Biochemist: The target is a Cro/Cl family transcriptional regulator from bacteria, and the binder is a minibinder.
Target sequence: MQKQTLADFVRENGQAKAADAIGVHQTAISKAVRTGRKIFVIQLPDGRVEAEELRPFPSSKHQTDQVA
Starting binder: VHKSKYWLKFRIKRDRGGKLEYIISFEKGDEILYEFEVPIDGKESAKTLFLKLEKAFRKVIIKIFPEGLSEEIYEYFEELIDDFIDLL

Structure prediction before any mutation:
Amino acid sequence: MQKQTLADFVRENGQAKAADAIGVHQTAISKAVRTGRKIFVIQLPDGRVEAEELRPFPSSKHQTDQVA
Amino acid sequence: VHKSKYWLKFRIKRDRGGKLEYIISFEKGDEILYEFEVPIDGKESAKTLFLKLEKAFRKVIIKIFPEGLSEEIYEYFEELIDDFIDLL
């Protein structure tokens, strides 16, 4: 069970492998990395991967309180 | 001081058979308030996916914001849905 950023996962595996492993289009991977989306890849013990993205709600414009 | 805030977690996972599922969780702090699966079979149009996600969000959002959403926040939801669909 390993968790890393999408950017690191792409650097290690390449865009094509990352897209195939996650189940999304290669173009979406490239765009997500370039735009700095906070996506994490979770590698399961059996070799499958999951991806997750966490977004503040409402928008980041209305939510600046990650600081305690 | 807000000790907790609302978060949307978009998650792509695979079943044991390799089938993709998209899971959207609405969270307050560490607590999951609502979680729903969005079945994606790869044949749905972006328009159909958008309508599915919007419908699910409206049901949850009305419970959390009973006075309704401002136009600005509603536009944020539409953009967020588009971003999730962009990963398909």
């Amino acid at each position: 069970m390993q968790k890393q950023t999408l950017a690191d996962f792409v650097r290690e595996n390449g865009q094509a492998k990352a897209a195939d492993a996650i189940g999304v289009h290669q173009t979406a991977i490239s765009k997500a990395v370039r735009t700095g989306r906070k996506i994490f890849v979770i590698q399961l013990p059996d070799g499958r991967v999951e991806a997750e993205e966490l977004r503040p709600f409402p928008s980041s414009k209305h939510q600046t309180d990650q600081v305690a | 001081v807000h000790k907790s805030k609302y978060w949307l977690k978009f998650r792509i996972k695979r079943d044991r058979g390799g089938k993709l599922e998209y899971i959207i969780s609405f969270e307050k702090g560490d607590e999951i308030l609502y979680e729903f699966e969005v079945p994606i079979d790869g044949k749905e149009s972006a328009k159909t996916l958008f309508l599915k996600l919007e419908k699910a969000f409206r049901k949850v959002i009305i419970k959390i914001f009973p006075e309704g959403l401002s136009e600005e926040i509603y536009e944020y939801f539409e953009e967020l849905i588009d971003d999730f669909i962009d990963l398909l």
Every structure and every binding outcome we discuss is a model's output, not a laboratory measurement. The first variant carries K5L, in a loop before the binder's first strand, and E27W, on its second strand. How does it fare?

Structural biologist: It is predicted to be harmless, no better and no worse, so the starting design stays the incumbent. Lys5 has no steady target contact, and neither does Leu5. Glu27 only grazes the target's Leu54, and Trp27 loses even that. Nearby, the binder's Trp7 stops packing against the target's Arg55. Bulk at the rim seems to find nothing to rest on.

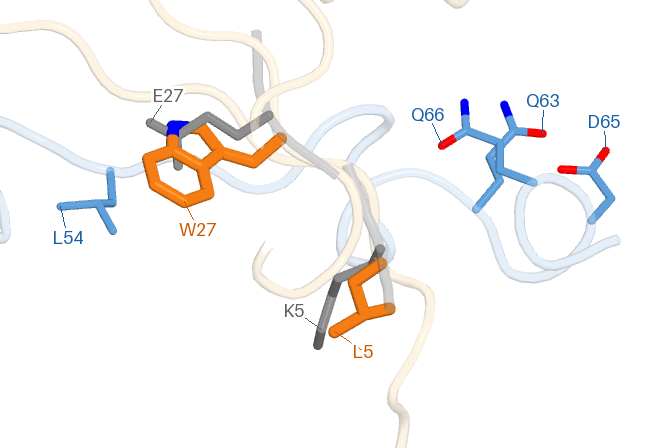
Close-up of K5L and E27W, with old side chains gray, new ones orange and the target's Leu54, Gln63, Asp65 and Gln66 blue. Only one of the repeated predictions is pictured each time, with dashes for its possible hydrogen bonds; the text goes by what most predictions agree on, which may be fewer bonds.

Biochemist: Next come three edits on the binder's second helix: E72N, Y76L and D86Q.

Structural biologist: Together they are predicted to be tolerated, and the incumbent stays. Tyr76 hydrogen-bonds through its side chain to the backbone of the target's Pro56 and packs against Phe57 and Ser59; Leu76 keeps only the packing. Asp86 gives up a salt bridge with the target's Lys31 for light touches. Asn72 now packs against His62, which Glu72 merely brushed. That gain may offset the losses, but the edits can't be separated.

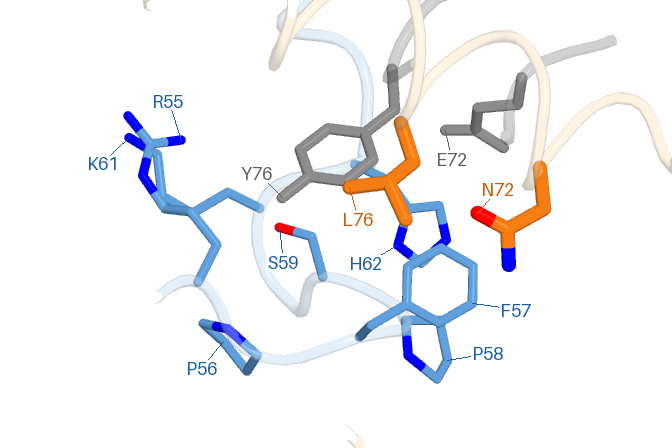
Close-up of E72N and Y76L, with the target's Arg55, Pro56, Phe57, Pro58, Ser59, Lys61 and His62.

Biochemist: What about K5W in the loop with F84W on the second helix?

Structural biologist: Level with the incumbent in the prediction, so neither edit is kept. Trp5 gains packing against the target's Gln63, where Lys5 had nothing steady. Residue 84 lightly touches Arg37 and Glu53 as either Phe or Trp. One new contact at the edge apparently adds little.

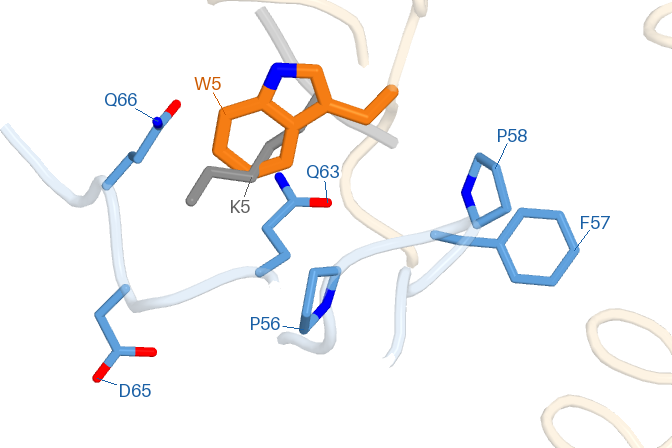
Close-up of K5W, with the target's Pro56, Phe57, Pro58, Gln63, Asp65 and Gln66.

Biochemist: Now a single edit, R14F, near the end of the first strand.

Structural biologist: It is predicted to be severely damaging, and the incumbent stands. The Arg14 side chain hydrogen-bonds to the backbone of the target's Asp20 and Ala21, while its own backbone bonds to Arg48. With Phe14, the model no longer settles on a reliable docked arrangement. A likely reason is that phenylalanine's side chain cannot form hydrogen bonds like arginine's.

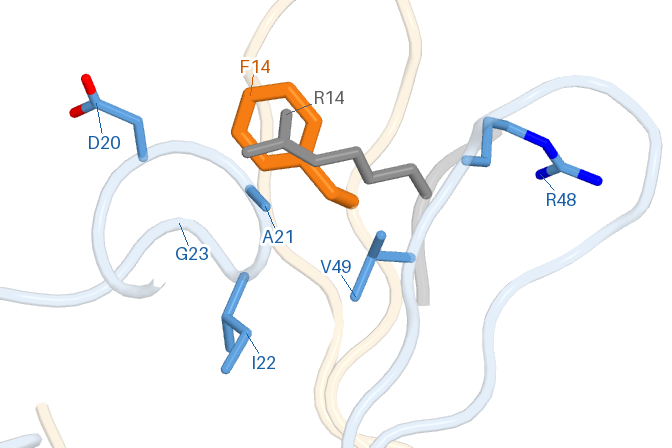
Close-up of R14F, with the target's Asp20, Ala21, Ile22, Gly23, Arg48 and Val49.

Biochemist: In the same strand, F10M and R11K go in together.

Structural biologist: This pair is predicted to be harmless, and the incumbent is unchanged. Met10 keeps the backbone pairing with the target's Glu53, and Lys11 still packs against Glu52. Both swaps preserve character, greasy for greasy and positive for positive, which probably explains the quiet result.

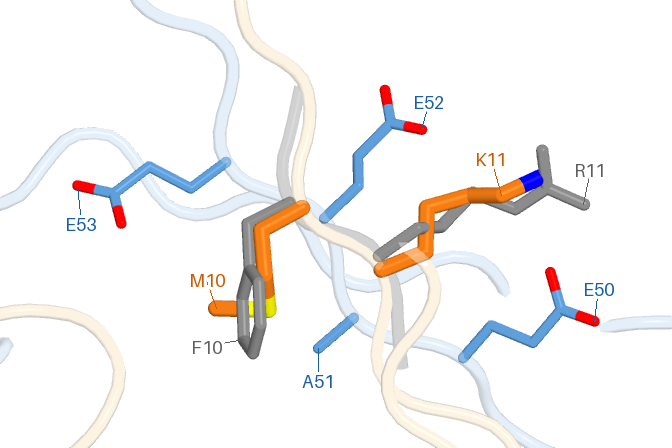
Close-up of F10M and R11K, with the target's Glu50, Ala51, Glu52 and Glu53.

Biochemist: And F65M, in the loop between the binder's helices?

Structural biologist: Tolerated, by the prediction, with no change of incumbent. Phe65 packs against the target's Phe57, and so does Met65. Methionine is also large and hydrophobic, so it seems an adequate stand-in.

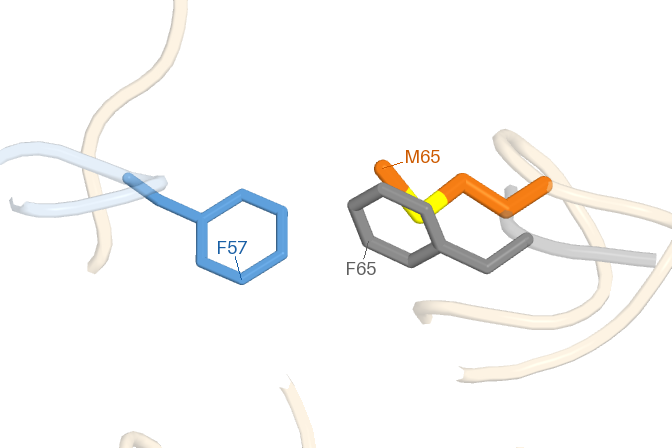
Close-up of F65M, with the target's Phe57.

Biochemist: The next variant has L8R on the first strand and Y22F on the second.

Structural biologist: It comes out behind in the prediction, and the incumbent holds. Arg8 keeps the backbone pairing with the target's Arg55, but loses Leu8's packing on Phe57 and brings its positive charge close to Arg55's. Residue 22 has no steady target contact either way. Several helix contacts also go, including Tyr76's hydrogen bond to Pro56. Like charges meeting is a plausible cause, though Y22F was not tested apart.

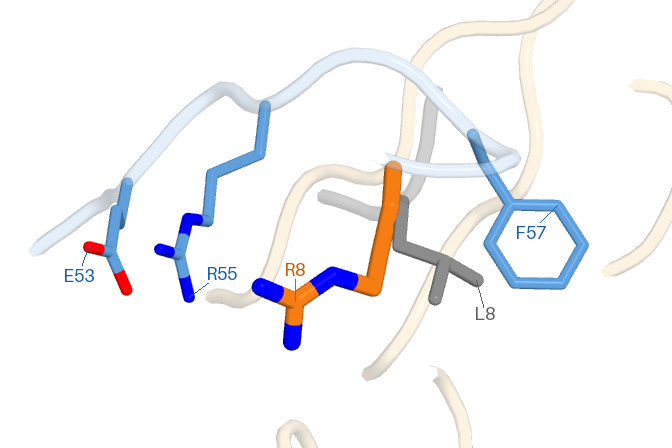
Close-up of L8R, with the target's Glu53, Arg55 and Phe57.

Biochemist: K9P, next door on the strand, alone?

Structural biologist: That one is predicted to be severely harmful, and it is dropped. Lys9 packs against the target's Leu54; with Pro9 the model finds no docking it trusts. Proline is rigid and lacks the backbone N–H of other residues, so it probably disrupts the strand.

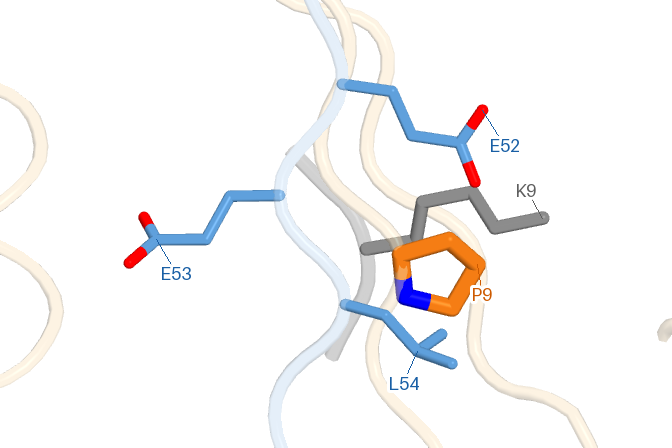
Close-up of K9P, with the target's Glu52, Glu53 and Leu54.

Biochemist: At the far end of the chain, L88Q?

Structural biologist: No real difference is predicted, and the incumbent remains. Leu88's backbone hydrogen bond to the target's His25 gives way to faint touches on Val24 and His25. This end of the chain seems able to lose that bond without much cost.

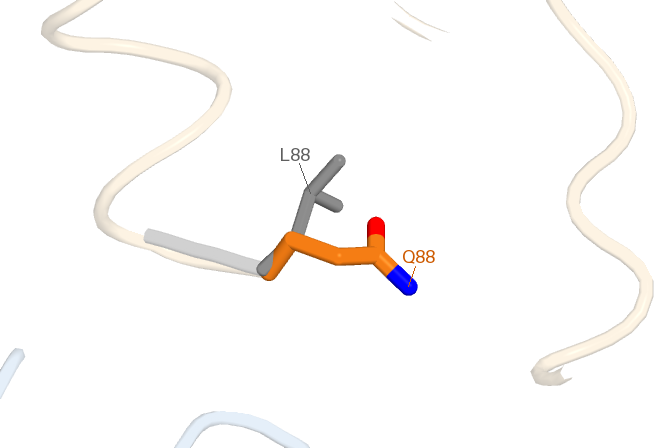
Close-up of L88Q, with no target residue close enough to be drawn.

Biochemist: Back to position 9, this time with K9R.

Structural biologist: This edit is predicted to be advantageous, and K9R is carried forward in a new incumbent. Arg9 keeps the packing on the target's Leu54, adds packing on Glu52 and forms a salt bridge with it. It sits near the binder's own Lys3, a like charge, and Arg11 stops packing on Glu52. The new pairing of opposite charges is the likeliest benefit.

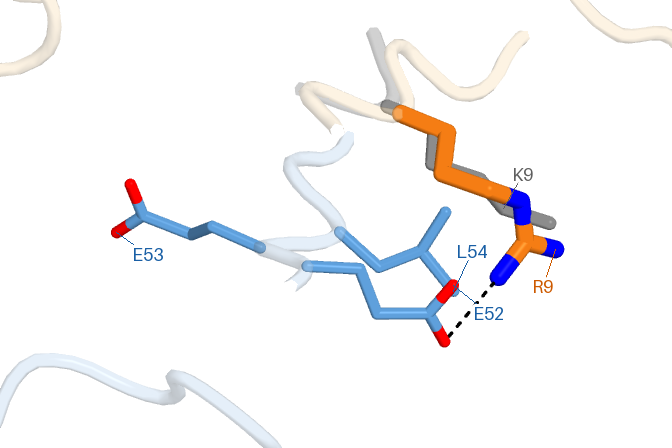
Close-up of K9R, with the target's Glu52, Glu53 and Leu54.

Biochemist: With Arg9 in place, E72D on the second helix?

Structural biologist: Predicted to be harmless; the K9R design stays in front. Residue 72 has no steady target contact before or after, and the charge is the same. The binder's Phe77 gains packing on Phe57, with no visible benefit to the ranking.

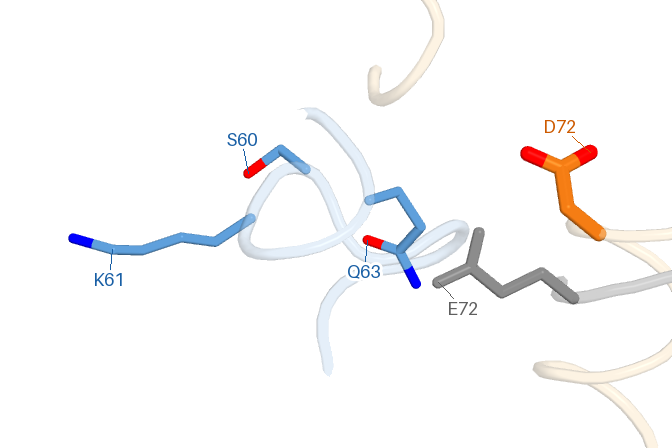
Close-up of E72D, with the target's Ser60, Lys61 and Gln63.

Biochemist: Then H2E, near the start of the chain, with F65L in the loop between the helices.

Structural biologist: The pair is predicted to be harmful, so neither is kept. His2's light touch on the target's Gln66 disappears, and Leu65 loses the packing on Phe57 that Phe65 had. Leucine is smaller than phenylalanine and may not fill the space, but H2E shares the blame until each is tested alone.

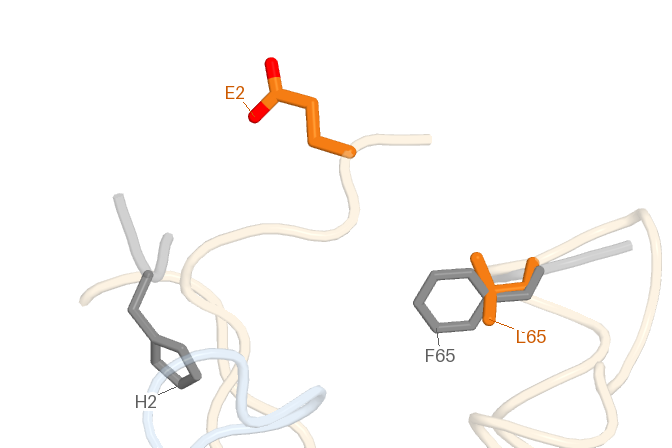
Close-up of H2E and F65L, with the old binder laid onto the new pose and no target residue close enough to be drawn.

Biochemist: Three edits now: V1S at the start of the chain, Y6W on the first strand and F84L on the second helix.

Structural biologist: The set comes out ahead in the prediction, and all three edits join the incumbent. Trp6 keeps the backbone pairing with the target's Phe57 and now packs on it too. Ser1 loses a faint touch on Val67, and Leu84 still grazes Arg37. Elsewhere, Leu88 gains backbone pairing with His25, while Arg9 no longer packs on Glu52 and Ile61 leaves Phe57. Aromatic packing by Trp6 is a reasonable explanation, but no variant isolates it.

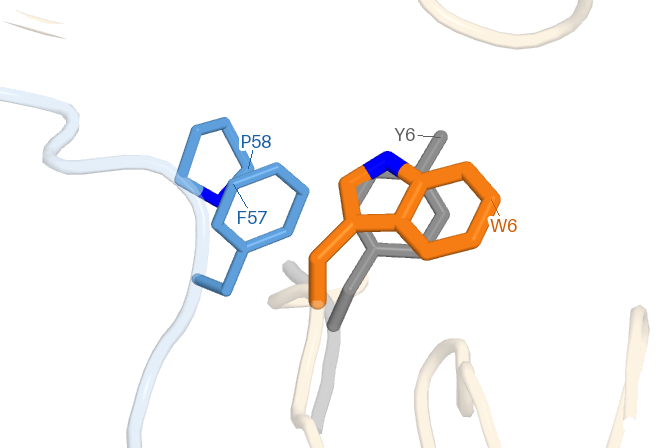
Close-up of Y6W, with the target's Phe57 and Pro58.

Biochemist: D83W, on the second helix, on its own?

Structural biologist: Predicted to be damaging, so Asp83 stays. Trp83 keeps the backbone hydrogen bond to the target's Arg37, packs on Arg37 and Arg55, and hydrogen-bonds to Glu53. What it lacks is Asp83's salt bridge with Arg55. Losing the negative charge between two arginines probably costs more than the added surface returns.

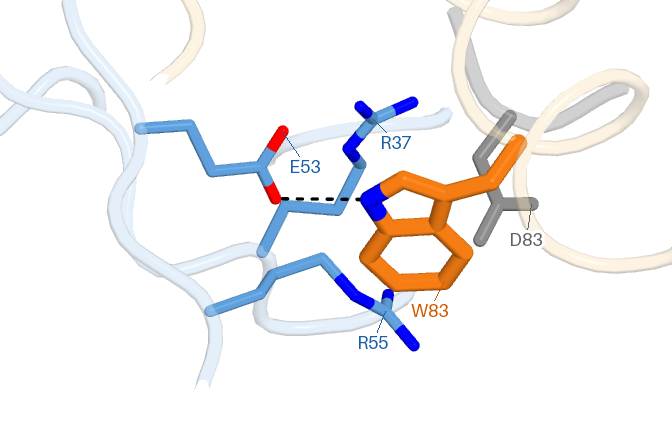
Close-up of D83W, with the target's Arg37, Glu53 and Arg55.

Biochemist: E27G, on the second strand?

Structural biologist: The prediction calls it tolerated, and the incumbent is unmoved. Glu27's slight touch on the target's Leu54 vanishes. Around it, Trp7 loses packing on Arg55 and Pro56, and Arg9 loses its salt bridge with Glu52, but Arg11 forms one with the same Glu52. That exchange may keep the balance level.

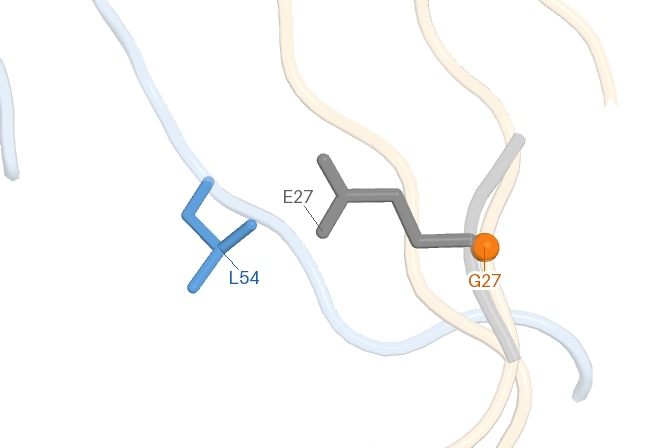
Close-up of E27G, with the target's Leu54.

Biochemist: I12L on the first strand and I73R on the second helix, together?

Structural biologist: They are predicted to be helpful, and both are carried forward. Leu12 keeps the backbone pairing with the target's Ala51 and shifts its packing from Val24 to Ile22. Arg73 packs on Pro58, where Ile73 had no steady contact in the incumbent. Arg11 also gains a salt bridge with Glu50. The fuller set of contacts fits the gain, but the credit can't be divided.

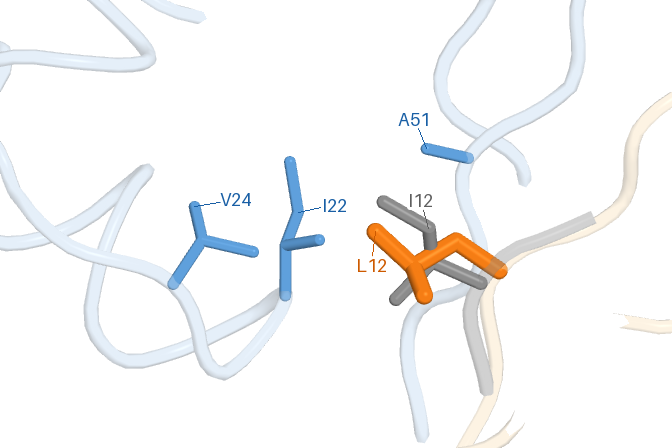
Close-up of I12L, with the target's Ile22, Val24 and Ala51.

Biochemist: Now three swaps to hydrophobic residues: R9I and K13F on the first strand, E72L on the second helix.

Structural biologist: This variant falls far behind in the prediction, and the incumbent stays. Ile9 still packs on the target's Glu52 and Leu54 but cannot keep the salt bridge with Glu52. Phe13 packs on Leu44, Arg48 and Glu50, and Leu72 on Phe57. Meanwhile Tyr76 loses its hydrogen bond to Pro56 and Arg73 its packing on Pro58. Lost charge pairing may matter more than the added grease, though the three edits are tangled.

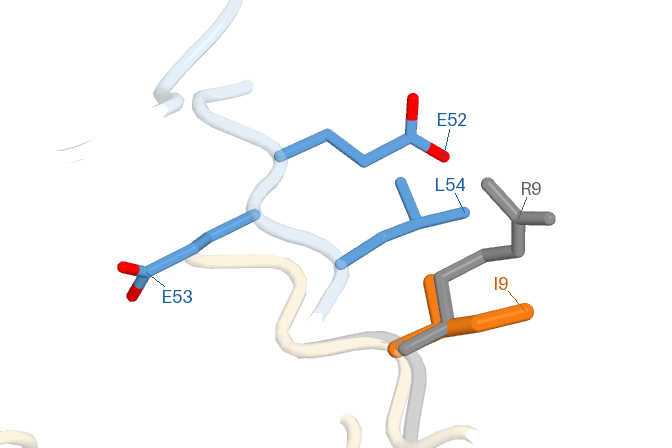
Close-up of R9I, with the target's Glu52, Glu53 and Leu54.

Biochemist: K13Q on the first strand, L20P on the second and D83G on the second helix?

Structural biologist: Predicted to be harmful as a group; nothing is kept. Gln13 still packs on the target's Glu50, without Lys13's positive charge close to Arg48. Pro20 keeps only a faint touch on Gly23. Gly83 retains the backbone hydrogen bond to Arg37 but has no side chain to pair with Arg55. That last loss echoes D83W, though the other edits may contribute.

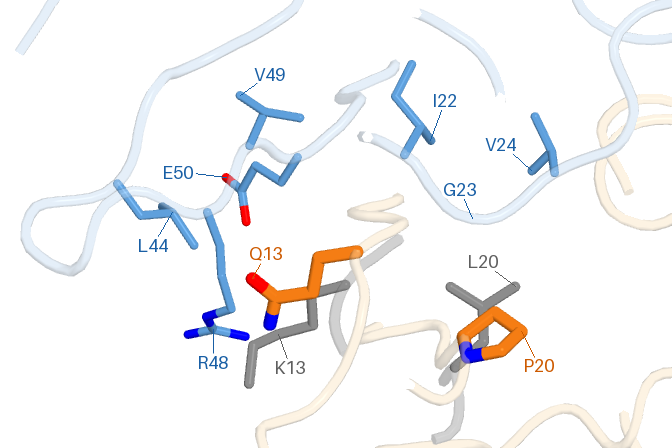
Close-up of K13Q and L20P, with the target's Ile22, Gly23, Val24, Leu44, Arg48, Val49 and Glu50.

Biochemist: And L8I and R11E on the first strand, with L87A on the second helix?

Structural biologist: Strongly damaging, according to the prediction, and the incumbent stands. Ile8 keeps Leu8's contacts with the target's Arg55 and Phe57. Glu11 swaps a salt bridge with Glu50 for a like charge close to Glu52, and Ala87 loses Leu87's packing on Ile39. The reversed charge is the likeliest culprit, but it is not isolated.

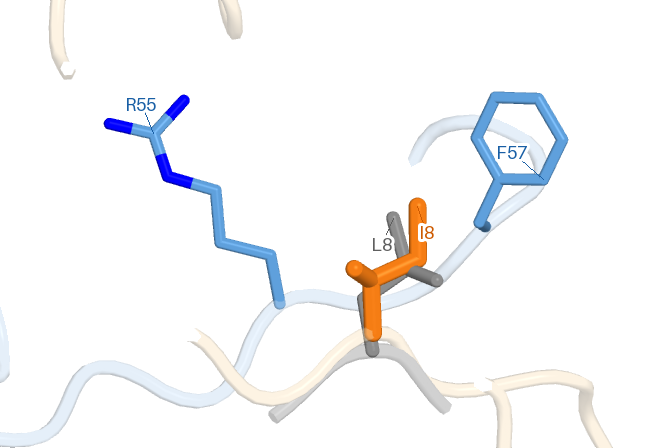
Close-up of L8I, with the target's Arg55 and Phe57.

Biochemist: So which design finishes best, and what does it carry?

Structural biologist: The incumbent from the I12L and I73R variant. It holds V1S, Y6W, K9R, I12L, I73R and F84L, and is predicted to be far ahead of the starting design.
Final binder: SHKSKWWLRFRLKRDRGGKLEYIISFEKGDEILYEFEVPIDGKESAKTLFLKLEKAFRKVIIKIFPEGLSEERYEYFEELIDDLIDLL

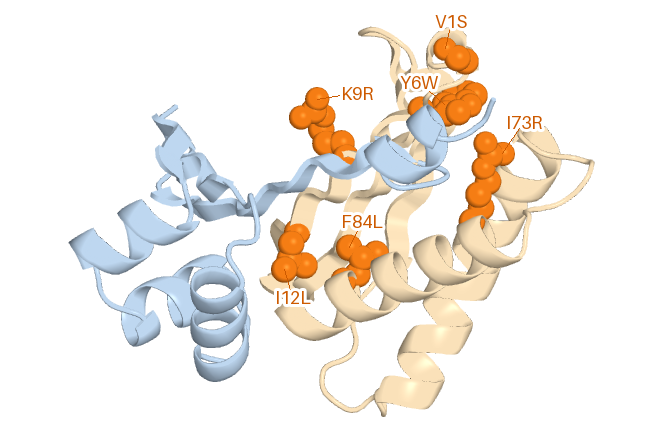
The whole final complex, target pale blue and binder pale orange, with the side chains that differ from the start as orange spheres.

Biochemist: What, then, does this target want from a binder?

Structural biologist: The predictions favor a first strand that pairs, backbone to backbone, with the target's strand from Ala51 to Phe57. Proline at position 9 is to be avoided. Along that strand, the target's Glu50 and Glu52 call for positive side chains at 9 and 11. Arginine beats lysine at 9; lysine seems acceptable at 11, while glutamate there appears in a variant that fares very badly. Position 14 needs arginine's hydrogen bonds to the backbone of Asp20 and Ala21, at least over phenylalanine.

The target's Phe57 wants hydrophobic company. Leucine suits position 8, and arginine there looks unwise. Tryptophan at 6 belongs to a helpful set, and at 65 phenylalanine or methionine serves, with leucine in doubt. On the second helix, keep aspartate at 83, facing Arg37 and Arg55: tryptophan is predicted to be worse, and glycine appears in a losing group.

Positions 5 and 27 tolerate much, and 88 accepts glutamine, so they offer little leverage. The broad lesson is to match charge and keep the strand pairing before adding bulk.